# Mutations in an antibody Fv against a helix-turn-helix regulator

The target is a helix-turn-helix transcriptional regulator from Lachnospiraceae: MCKGVKNKIISELDVFRALVEARISQNLTQKELAARTGIDQADISKLENGTRNPSLNLLKRLADGMGMVLRIEFVPKRK

The starting Fv, numbered sequentially along each chain, with H: and L: distinguishing its heavy and light residues from the target's, is: VH: QVQLQESGPGLVKPSETLSLTCTVSGFSVSSADLHWVRQAPGKGLEWLGVIDKEGSTEYNTPFTSRLTISVDTSKNQFSLKLSSVTAADTAVYYCAREEPGAFDHWGQGTLVTVSS VL: EIVLTQSPDFQSVTPKEKVTITCRASQSIWTMLHWYQQKPDQSPKLLIKHAKKLESGIPSRFSGSGSGTDFTLTINSLEAEDAATYYCQQDDENPLTFGQGTKLEIK

Modelled complex:
């Protein structure tokens, strides 16, 4: 009943796609998120384009700016 | 309005435990990430550790076995205990509030001297 | 651990001149760099957060710039009260670290 999440297996998403989806879900532009977090808009764009991995502190600051909580899971692989 | 103030003994003997309390006003200790930072006389600033809004702690690597940061929400205070001190622990100790990323408010600092 | 290296260590400056202090990070820290002023026997005071955002109540002669590894604090027209030690600080990775400090004196 509460498990209709088969199409959102985290193993296929990277952190960059999750960031874009989270920002859009909160109706924020990259510029608005930059203003809330103090992170340069250009750096937000680089993050969302996947050019390098963010640190945990950077992810926490982005989540705070979006009004969201960062939660990280390890999910077993399917056979 | 937002204020932090350190308190505790200014003199501690070697091998004993340094114990400090930071009393805050103008905000709840449970609403912000709270840090301890120290400065040896004539030296730079050294981060000691943090207690976050959820009560989780993280300590700077050299202090992981000796440092405890805790919070008392009923008194709106958080505290530092540093065990087995030596003369190298002589410093001014600051408590500070984090506005995400930066330390926007600091206590006035308290000098702790470790001496026989 | 991220090392922040400031330049210069010490500078003696004439009032009304422009002062530039640099901070270099050992790896990219995005814009997660903050600047503090500390006068003798006082606690640090936040000047600039997130590389370039001026803290409320800080005079507009102070400004910050940079991203990645190279950051600059600028005082456009130095005043006597600006004599102090200045520190940069990063919060990209724990442990949080500070630069070694830059001491400004008035000639």
């Amino acid at each position: 009943m509460c498990k209709g999440v088969k199409n959102k297996i985290i193993s296929e998403l990277d952190v960059f796609r999750a960031l874009v989806e989270a920002r859009i879900s909160q109706n924020l532009t990259q510029k608005e998120l930059a203003a809330r977090t103090g992170i340069d808009q250009a750096d937000i764009s680089k993050l969302e384009n996947g050019t390098r991995n963010p640190s945990l502190n950077l992810l926490k600051r982005l989540a705070d700016g979006m009004g969201m909580v960062l939660r990280i899971e390890f999910v077993p692989k399917r056979k | 309005q937002v204020q932090l103030q350190e308190s505790g003994p200014g003199l501690v003997k070697p091998s004993e435990t340094l114990s400090l309390t930071c009393t805050v006003s103008g905000f709840s200790v449970s609403s912000a990430d709270l840090h301890w930072v120290r400065q040896a006389p004539g030296k730079g600033l050294e981060w000691l550790g943090v207690i976050d809004k959820e009560g989780s702690t993280e300590y700077n690597t050299p202090f992981t076995s000796r440092l405890t940061i805790s919070v008392d929400t009923s008194k709106n205070q958080f505290s530092l205990k540093l065990s087995s001190v030596t003369a190298a622990d002589t410093a001014v100790y600051y408590c500070a509030r984090e506005e995400p990323g930066a330390f926007d408010h600091w206590g006035q600092g308290t000098l702790v001297t470790v001496s026989s | 651990e991220i090392v922040l290296t400031q330049s210069p260590d010490f500078q003696s400056v004439t009032p009304k001149e422009k002062v530039t202090i640099t901070c270099r990070a050992s790896q990219s820290i995005w814009t997660m760099l903050h600047w503090y002023q500390q006068k003798p026997d006082q606690s640090p005071k936040l000047l600039i957060k997130h590389a370039k955002k001026l803290e409320s109540g800080i005079p507009s002669r102070f400004s910050g710039s940079g991203s990645g590894t190279d950051f600059t604090l600028t005082i456009n027209s130095l005043e006597a009260e600006d004599a102090a030690t200045y520190y940069c600080q990063q919060d990209d990775e724990n442990p949080l670290t500070f630069g070694q400090g830059t001491k400004l004196e008035i000639k």

All structures and binding outcomes described here come from computational prediction rather than measurement.

## L:S28W

The first candidate replaces L:Ser28 in CDR-L1 with tryptophan. The starting Fv cannot be placed reliably on the target, so the serine has no assignable contacts. The predicted effect of L:S28W on binding is positive, and the candidate becomes the incumbent, the design on which further mutations are made. L:Trp28 lies against Arg52 in a target loop. A broad indole ring is a good partner for arginine and may help anchor the Fv.

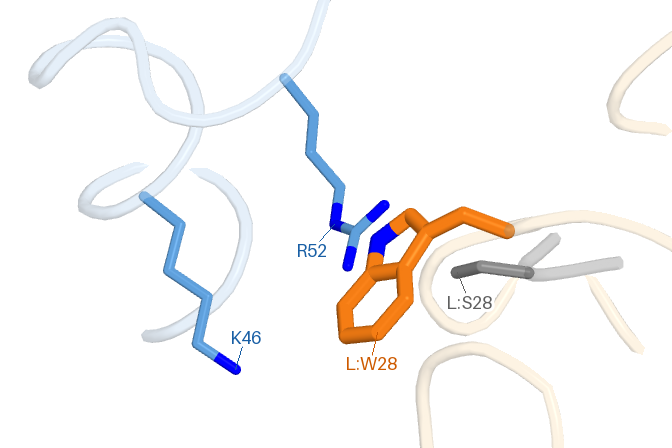
L:S28W beside target Lys46 and Arg52, with the old side chain in gray, the new one in orange and target residues in blue. Here and below, any dashes link polar atoms that lie close in one sampled model; the text follows the consensus of the predictions, so the two can differ.

## L:H50F/L:L96G

This candidate mutates L:His50 in CDR-L2, which rests on target Gly38, to phenylalanine, and L:Leu96 in CDR-L3, which grazes Asn57, to glycine. The double change is predicted to hurt binding, and the incumbent stays. No dependable binding arrangement emerges. Losing the histidine's polar groups or loosening CDR-L3 could be responsible, but the two cannot be separated.

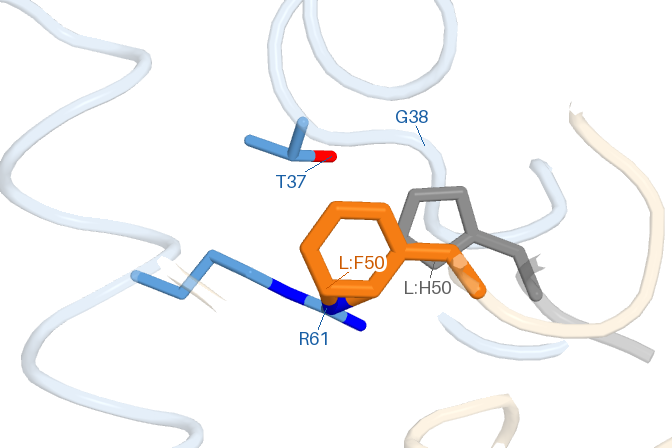
L:H50F with target Thr37, Gly38 and Arg61.

## H:P100G/L:T31F

H:Pro100 in CDR-H3, in marginal contact with target Arg61, becomes glycine, while L:Thr31 in CDR-L1, which lies against Asp40, becomes phenylalanine. Introducing H:P100G/L:T31F raises the predicted affinity, and both mutations are carried forward.

The backbone of H:Gly100 hydrogen-bonds to Arg61, and L:Phe31 meets Ile39 and the helical residues Asp43 and Leu58. Nearby, L:His50 gains contact with Ile39 and a hydrogen bond to the Thr37 backbone, L:Lys52 reaches Asp40, and L:Trp30 leaves Asp43. Covering the nonpolar Ile39 and Leu58 plausibly helps, although neither mutation can be credited alone.

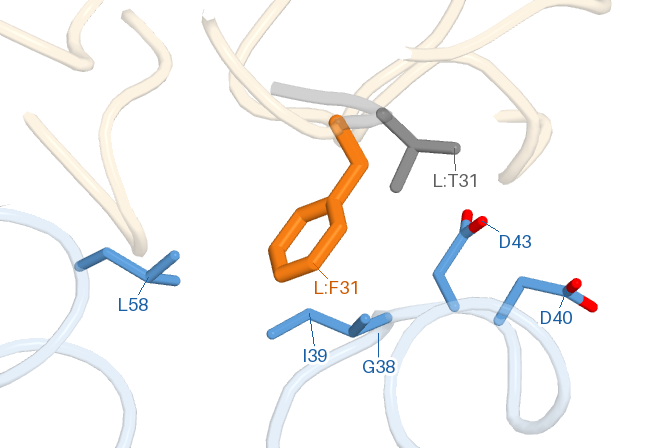
L:T31F with target Gly38, Ile39, Asp40, Asp43 and Leu58.

## L:K53I

Isoleucine replaces L:Lys53, a CDR-L2 residue touching target Gly38. The modelled effect on binding is negative, so lysine is retained. L:Ile53 contacts Asp40 instead. A branched nonpolar group probably suits this acidic neighbourhood less well than a flexible, positively charged one.

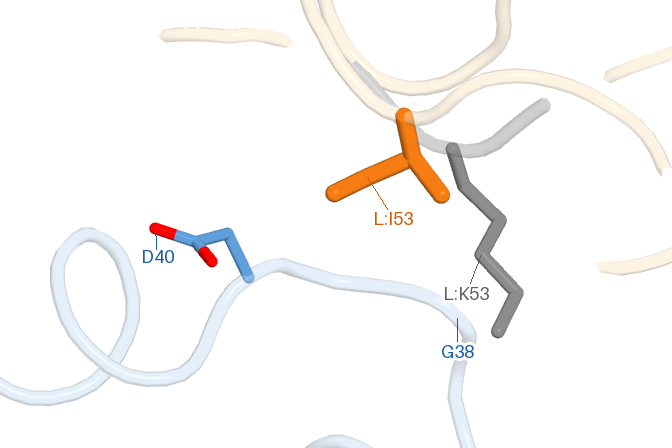
L:K53I with target Gly38 and Asp40.

## L:H50Y

Tyrosine replaces L:His50, which lies against target Gly38 and Ile39 and hydrogen-bonds to Arg61 and the backbones of Thr37 and Gly38. The L:H50Y change is predicted to help binding and joins the incumbent. The tyrosine stays against Gly38 and Ile39 but makes none of those hydrogen bonds. The contacts do not explain the gain, though the larger ring may fit this loop more closely.

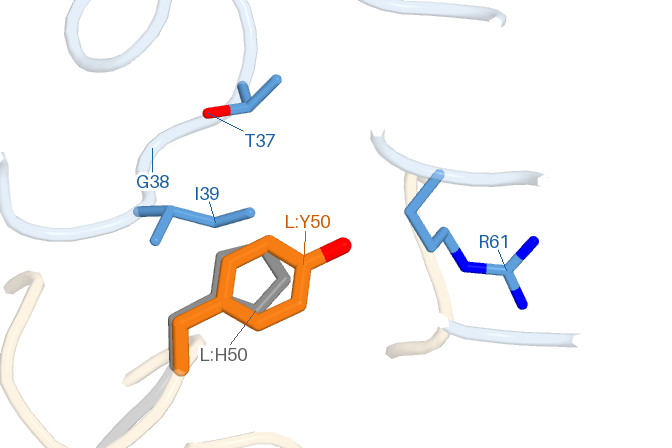
L:H50Y with target Thr37, Gly38, Ile39 and Arg61.

## L:F31D

Aspartate takes the place of L:Phe31, whose ring contacts target Ile39, Asp43 and Leu58. Introducing L:F31D sharply lowers the computed affinity, and the candidate is discarded. L:Asp31 forms a salt bridge with Arg61, and L:Trp30 picks up Asp43 and Lys46. However, the ring's contacts disappear, L:Tyr50 leaves Gly38 and Ile39, and L:Lys52 no longer rests on Asp40. The new charge pair apparently cannot repay so much lost packing.

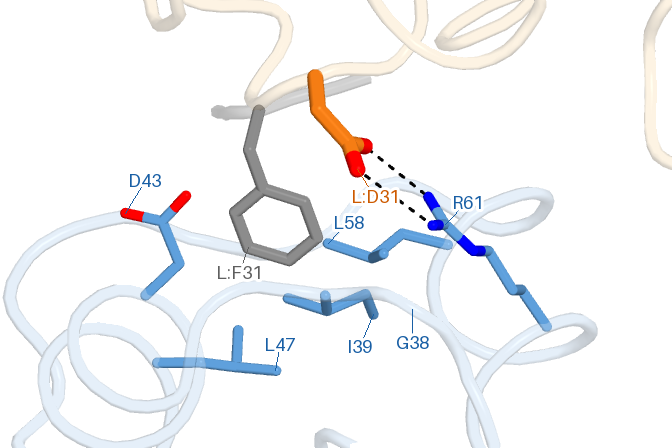
L:F31D with target Gly38, Ile39, Asp43, Leu47, Leu58 and Arg61.

## L:W30F

L:Trp30 in CDR-L1, which sits against target Leu47, Arg52 and Leu58, becomes phenylalanine. The effect of L:W30F on predicted binding is positive, and this candidate takes over as incumbent. L:Phe30 keeps those partners and adds the loop residues Asn53 and Pro54. The smaller ring seems to settle more snugly between the helical leucines and that loop.

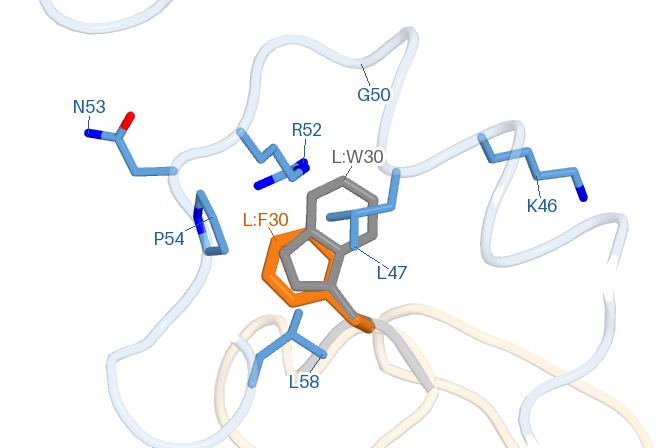
L:W30F with target Lys46, Leu47, Gly50, Arg52, Asn53, Pro54 and Leu58.

## L:Y50W

Tryptophan replaces L:Tyr50, which now lies along target Thr37, Gly38 and Ile39. The change is expected to hurt binding, and tyrosine stays. L:Trp50 touches the same residues, so the contacts offer no clear cause. The bulkier indole may exceed the size this site comfortably accepts.

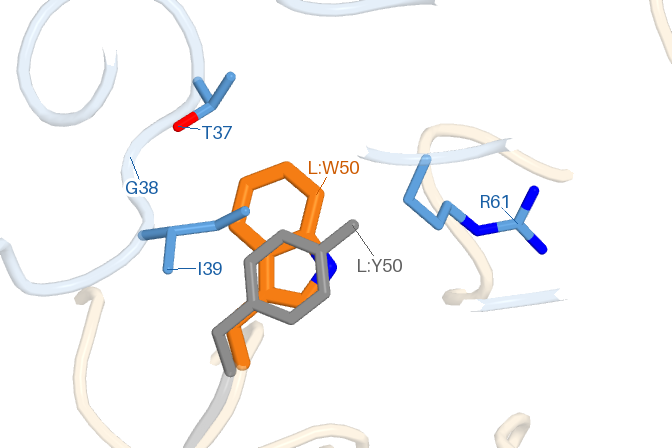
L:Y50W with target Thr37, Gly38, Ile39 and Arg61.

## H:G101V/L:F30W

H:Gly101 in CDR-H3, which brushes target Arg61, becomes valine, and L:Phe30, in contact with Leu47, Arg52, Asn53, Pro54 and Leu58, reverts to tryptophan. Introducing the pair lowers the modelled affinity, and neither is kept.

H:Val101 only skims Thr37 and Arg61, L:Tyr50 gains a hydrogen bond to Arg61, and L:Trp30 lacks the contacts with Asn53 and Pro54. That loss agrees with the earlier preference for phenylalanine, although the valine may also contribute.

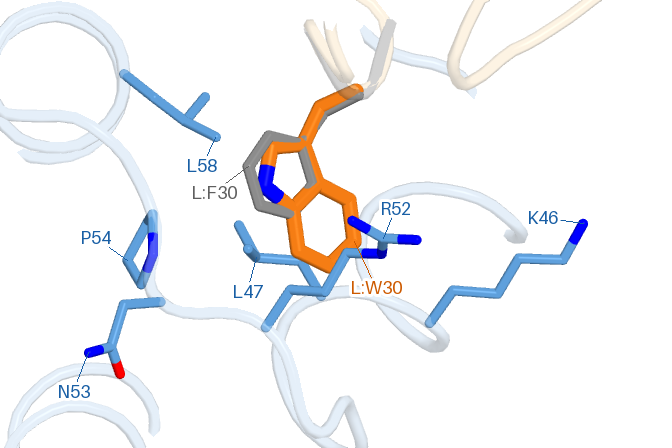
L:F30W with target Lys46, Leu47, Arg52, Asn53, Pro54 and Leu58.

## L:E93Q

Glutamine replaces L:Glu93, a CDR-L3 residue just within reach of target Asn57. The predicted effect on binding is about neutral, and the incumbent is unchanged. L:Gln93 makes only glancing contact with Ser55 and Asn57, suggesting that the charge at this peripheral position matters little.

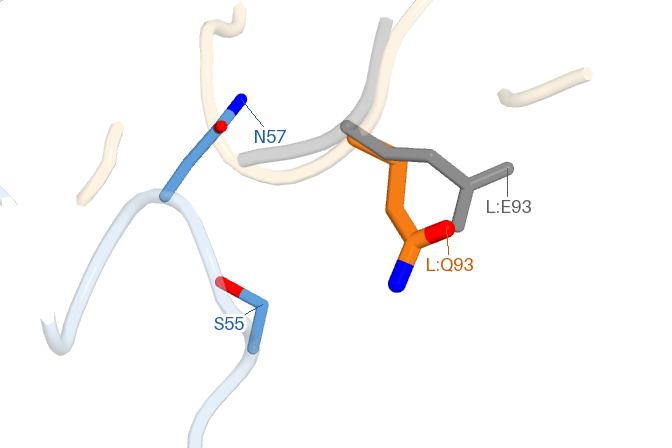
L:E93Q with target Ser55 and Asn57.

## L:F31Y

This mutation adds a hydroxyl to L:Phe31, the ring seated against target Ile39, Asp43 and Leu58. The L:F31Y change is predicted to hurt binding severely and is rejected. The Fv can no longer be positioned with confidence, so no new contacts can be described. One interpretation is that the site has neither room nor a suitably placed partner for the hydroxyl.

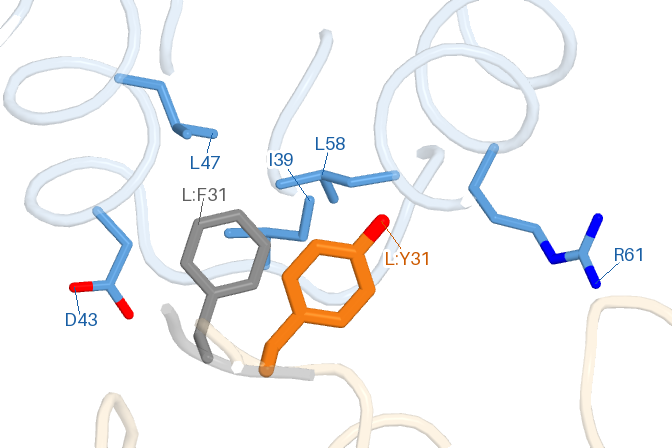
L:F31Y with target Ile39, Asp43, Leu47, Leu58 and Arg61.

## H:F103L

Leucine replaces H:Phe103, a CDR-H3 residue with no consistent target contact. Introducing H:F103L keeps the expected affinity roughly where it is, and the incumbent stands. The leucine also makes no lasting contact, which probably accounts for the indifference.

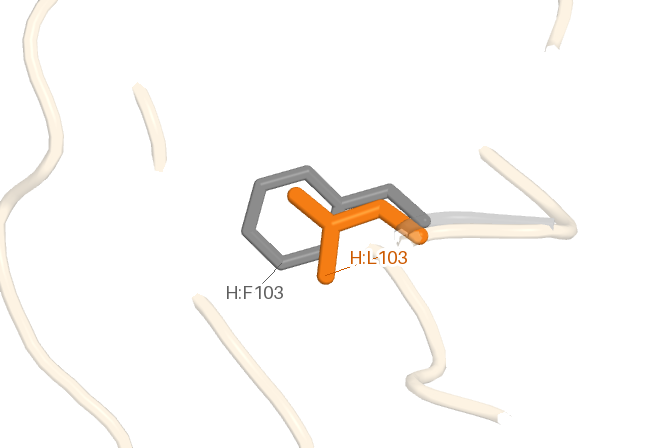
H:F103L, with no target residue near enough to be drawn.

## L:D92I

L:Asp92 in CDR-L3, which hydrogen-bonds to target Ser55 through both backbone and side chain, becomes isoleucine. The computed effect on binding is strongly negative, and aspartate is retained. The candidate yields no reliable complex. Isoleucine cannot make the side-chain hydrogen bond, and its branched bulk may also disturb the backbone's approach to Ser55.

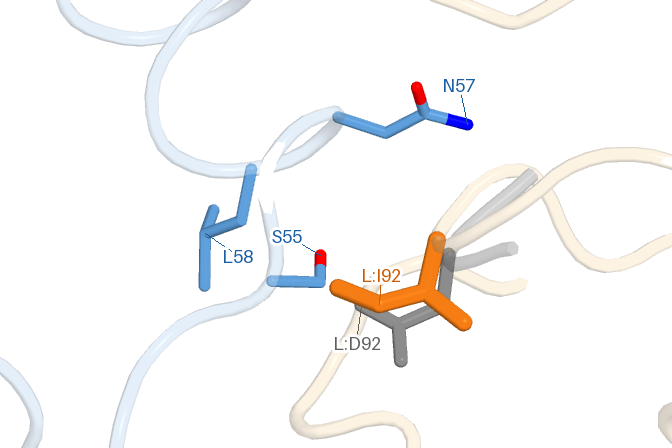
L:D92I laid onto the earlier design's pose, with target Ser55, Asn57 and Leu58.

## L:F31E

Glutamate replaces L:Phe31 at its contact with target Ile39, Asp43 and Leu58. The change greatly hurts predicted binding and is not adopted. L:Glu31 touches Ile39 and Asp40 and hydrogen-bonds to the Asp40 backbone, but brings its negative charge close to both Asp40 and Asp43.

Elsewhere, L:Phe30 trades Asn53 and Pro54 for Asp43, and Arg61 gains packing and a hydrogen bond from L:Tyr50 while losing its salt bridge with H:Glu98. Charge repulsion and the uncovering of Leu58 probably combine to shift the interface.

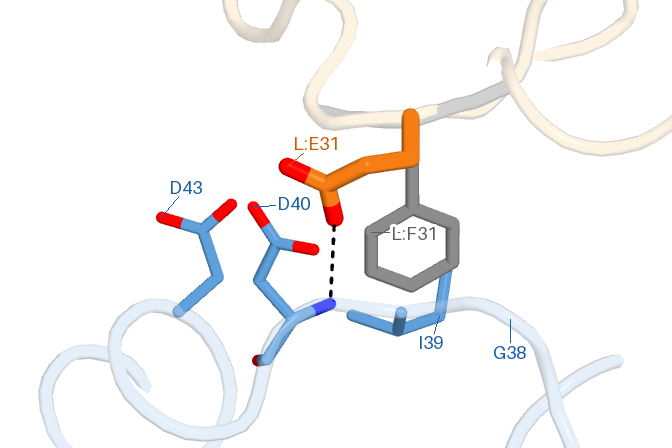
L:F31E, with the old binder laid onto the new pose, beside target Gly38, Ile39, Asp40 and Asp43.

## L:D92G

Glycine removes the side chain of L:Asp92, which, like its backbone, hydrogen-bonds to target Ser55. Introducing L:D92G lowers the predicted affinity, so the incumbent remains. Only the backbone bond survives. The penalty is milder than with isoleucine, consistent with glycine giving up a useful interaction without adding obstructive bulk.

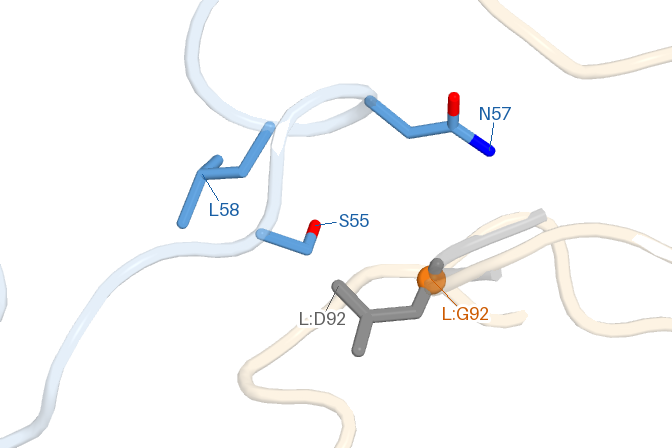
L:D92G with target Ser55, Asn57 and Leu58.

## H:P100G/L:S28W/L:W30F/L:T31F/L:H50Y

The best design overall carries these five mutations: VH: QVQLQESGPGLVKPSETLSLTCTVSGFSVSSADLHWVRQAPGKGLEWLGVIDKEGSTEYNTPFTSRLTISVDTSKNQFSLKLSSVTAADTAVYYCAREEGGAFDHWGQGTLVTVSS VL: EIVLTQSPDFQSVTPKEKVTITCRASQWIFFMLHWYQQKPDQSPKLLIKYAKKLESGIPSRFSGSGSGTDFTLTINSLEAEDAATYYCQQDDENPLTFGQGTKLEIK

It is predicted to bind far better than the starting Fv, although its interface is modelled with only moderate confidence.

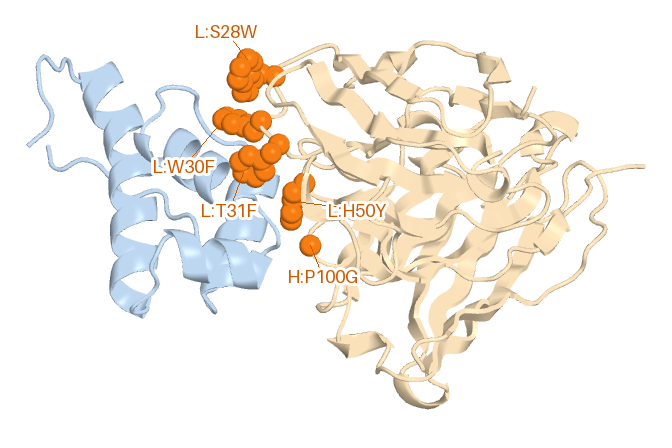
The final complex, with the target in pale blue, the binder in pale orange and side chains that differ from the start as orange spheres.

The predictions favor an interface carried mainly by the light chain, with aromatic CDR-L1 residues at its centre. L:Trp28 lies against target Arg52, L:Phe30 fits between Leu47, Leu58 and the Arg52 to Pro54 loop, and L:Phe31 covers Ile39, Asp43 and Leu58. L:Met32 adds contact with Asn57 and Leu58. In CDR-L2, tyrosine at L:50 suits the Thr37 to Ile39 stretch better than histidine or tryptophan.

Around these rings, the models favor complementary polar groups. L:Lys52 pairs with target Asp40 and Asp43, with L:Lys53 nearby on Gly38, while H:Glu98 and L:Asp91 pair with Arg61. L:Asp92 hydrogen-bonds to Ser55, and L:Asn94 and the L:Asp91 backbone to Asn57. Of these binder residues, only L:Lys53 and L:Asp92 are tested by mutation, and both are preferred to their replacements.

The predictions argue most strongly against an acidic side chain or tyrosine at L:31 and isoleucine at L:92, and less strongly against tryptophan at L:30 or L:50. The conservative changes at L:93 and H:103 make little difference. On this target, an added hydrogen bond or salt bridge is not expected to compensate for displacing a well-fitted ring.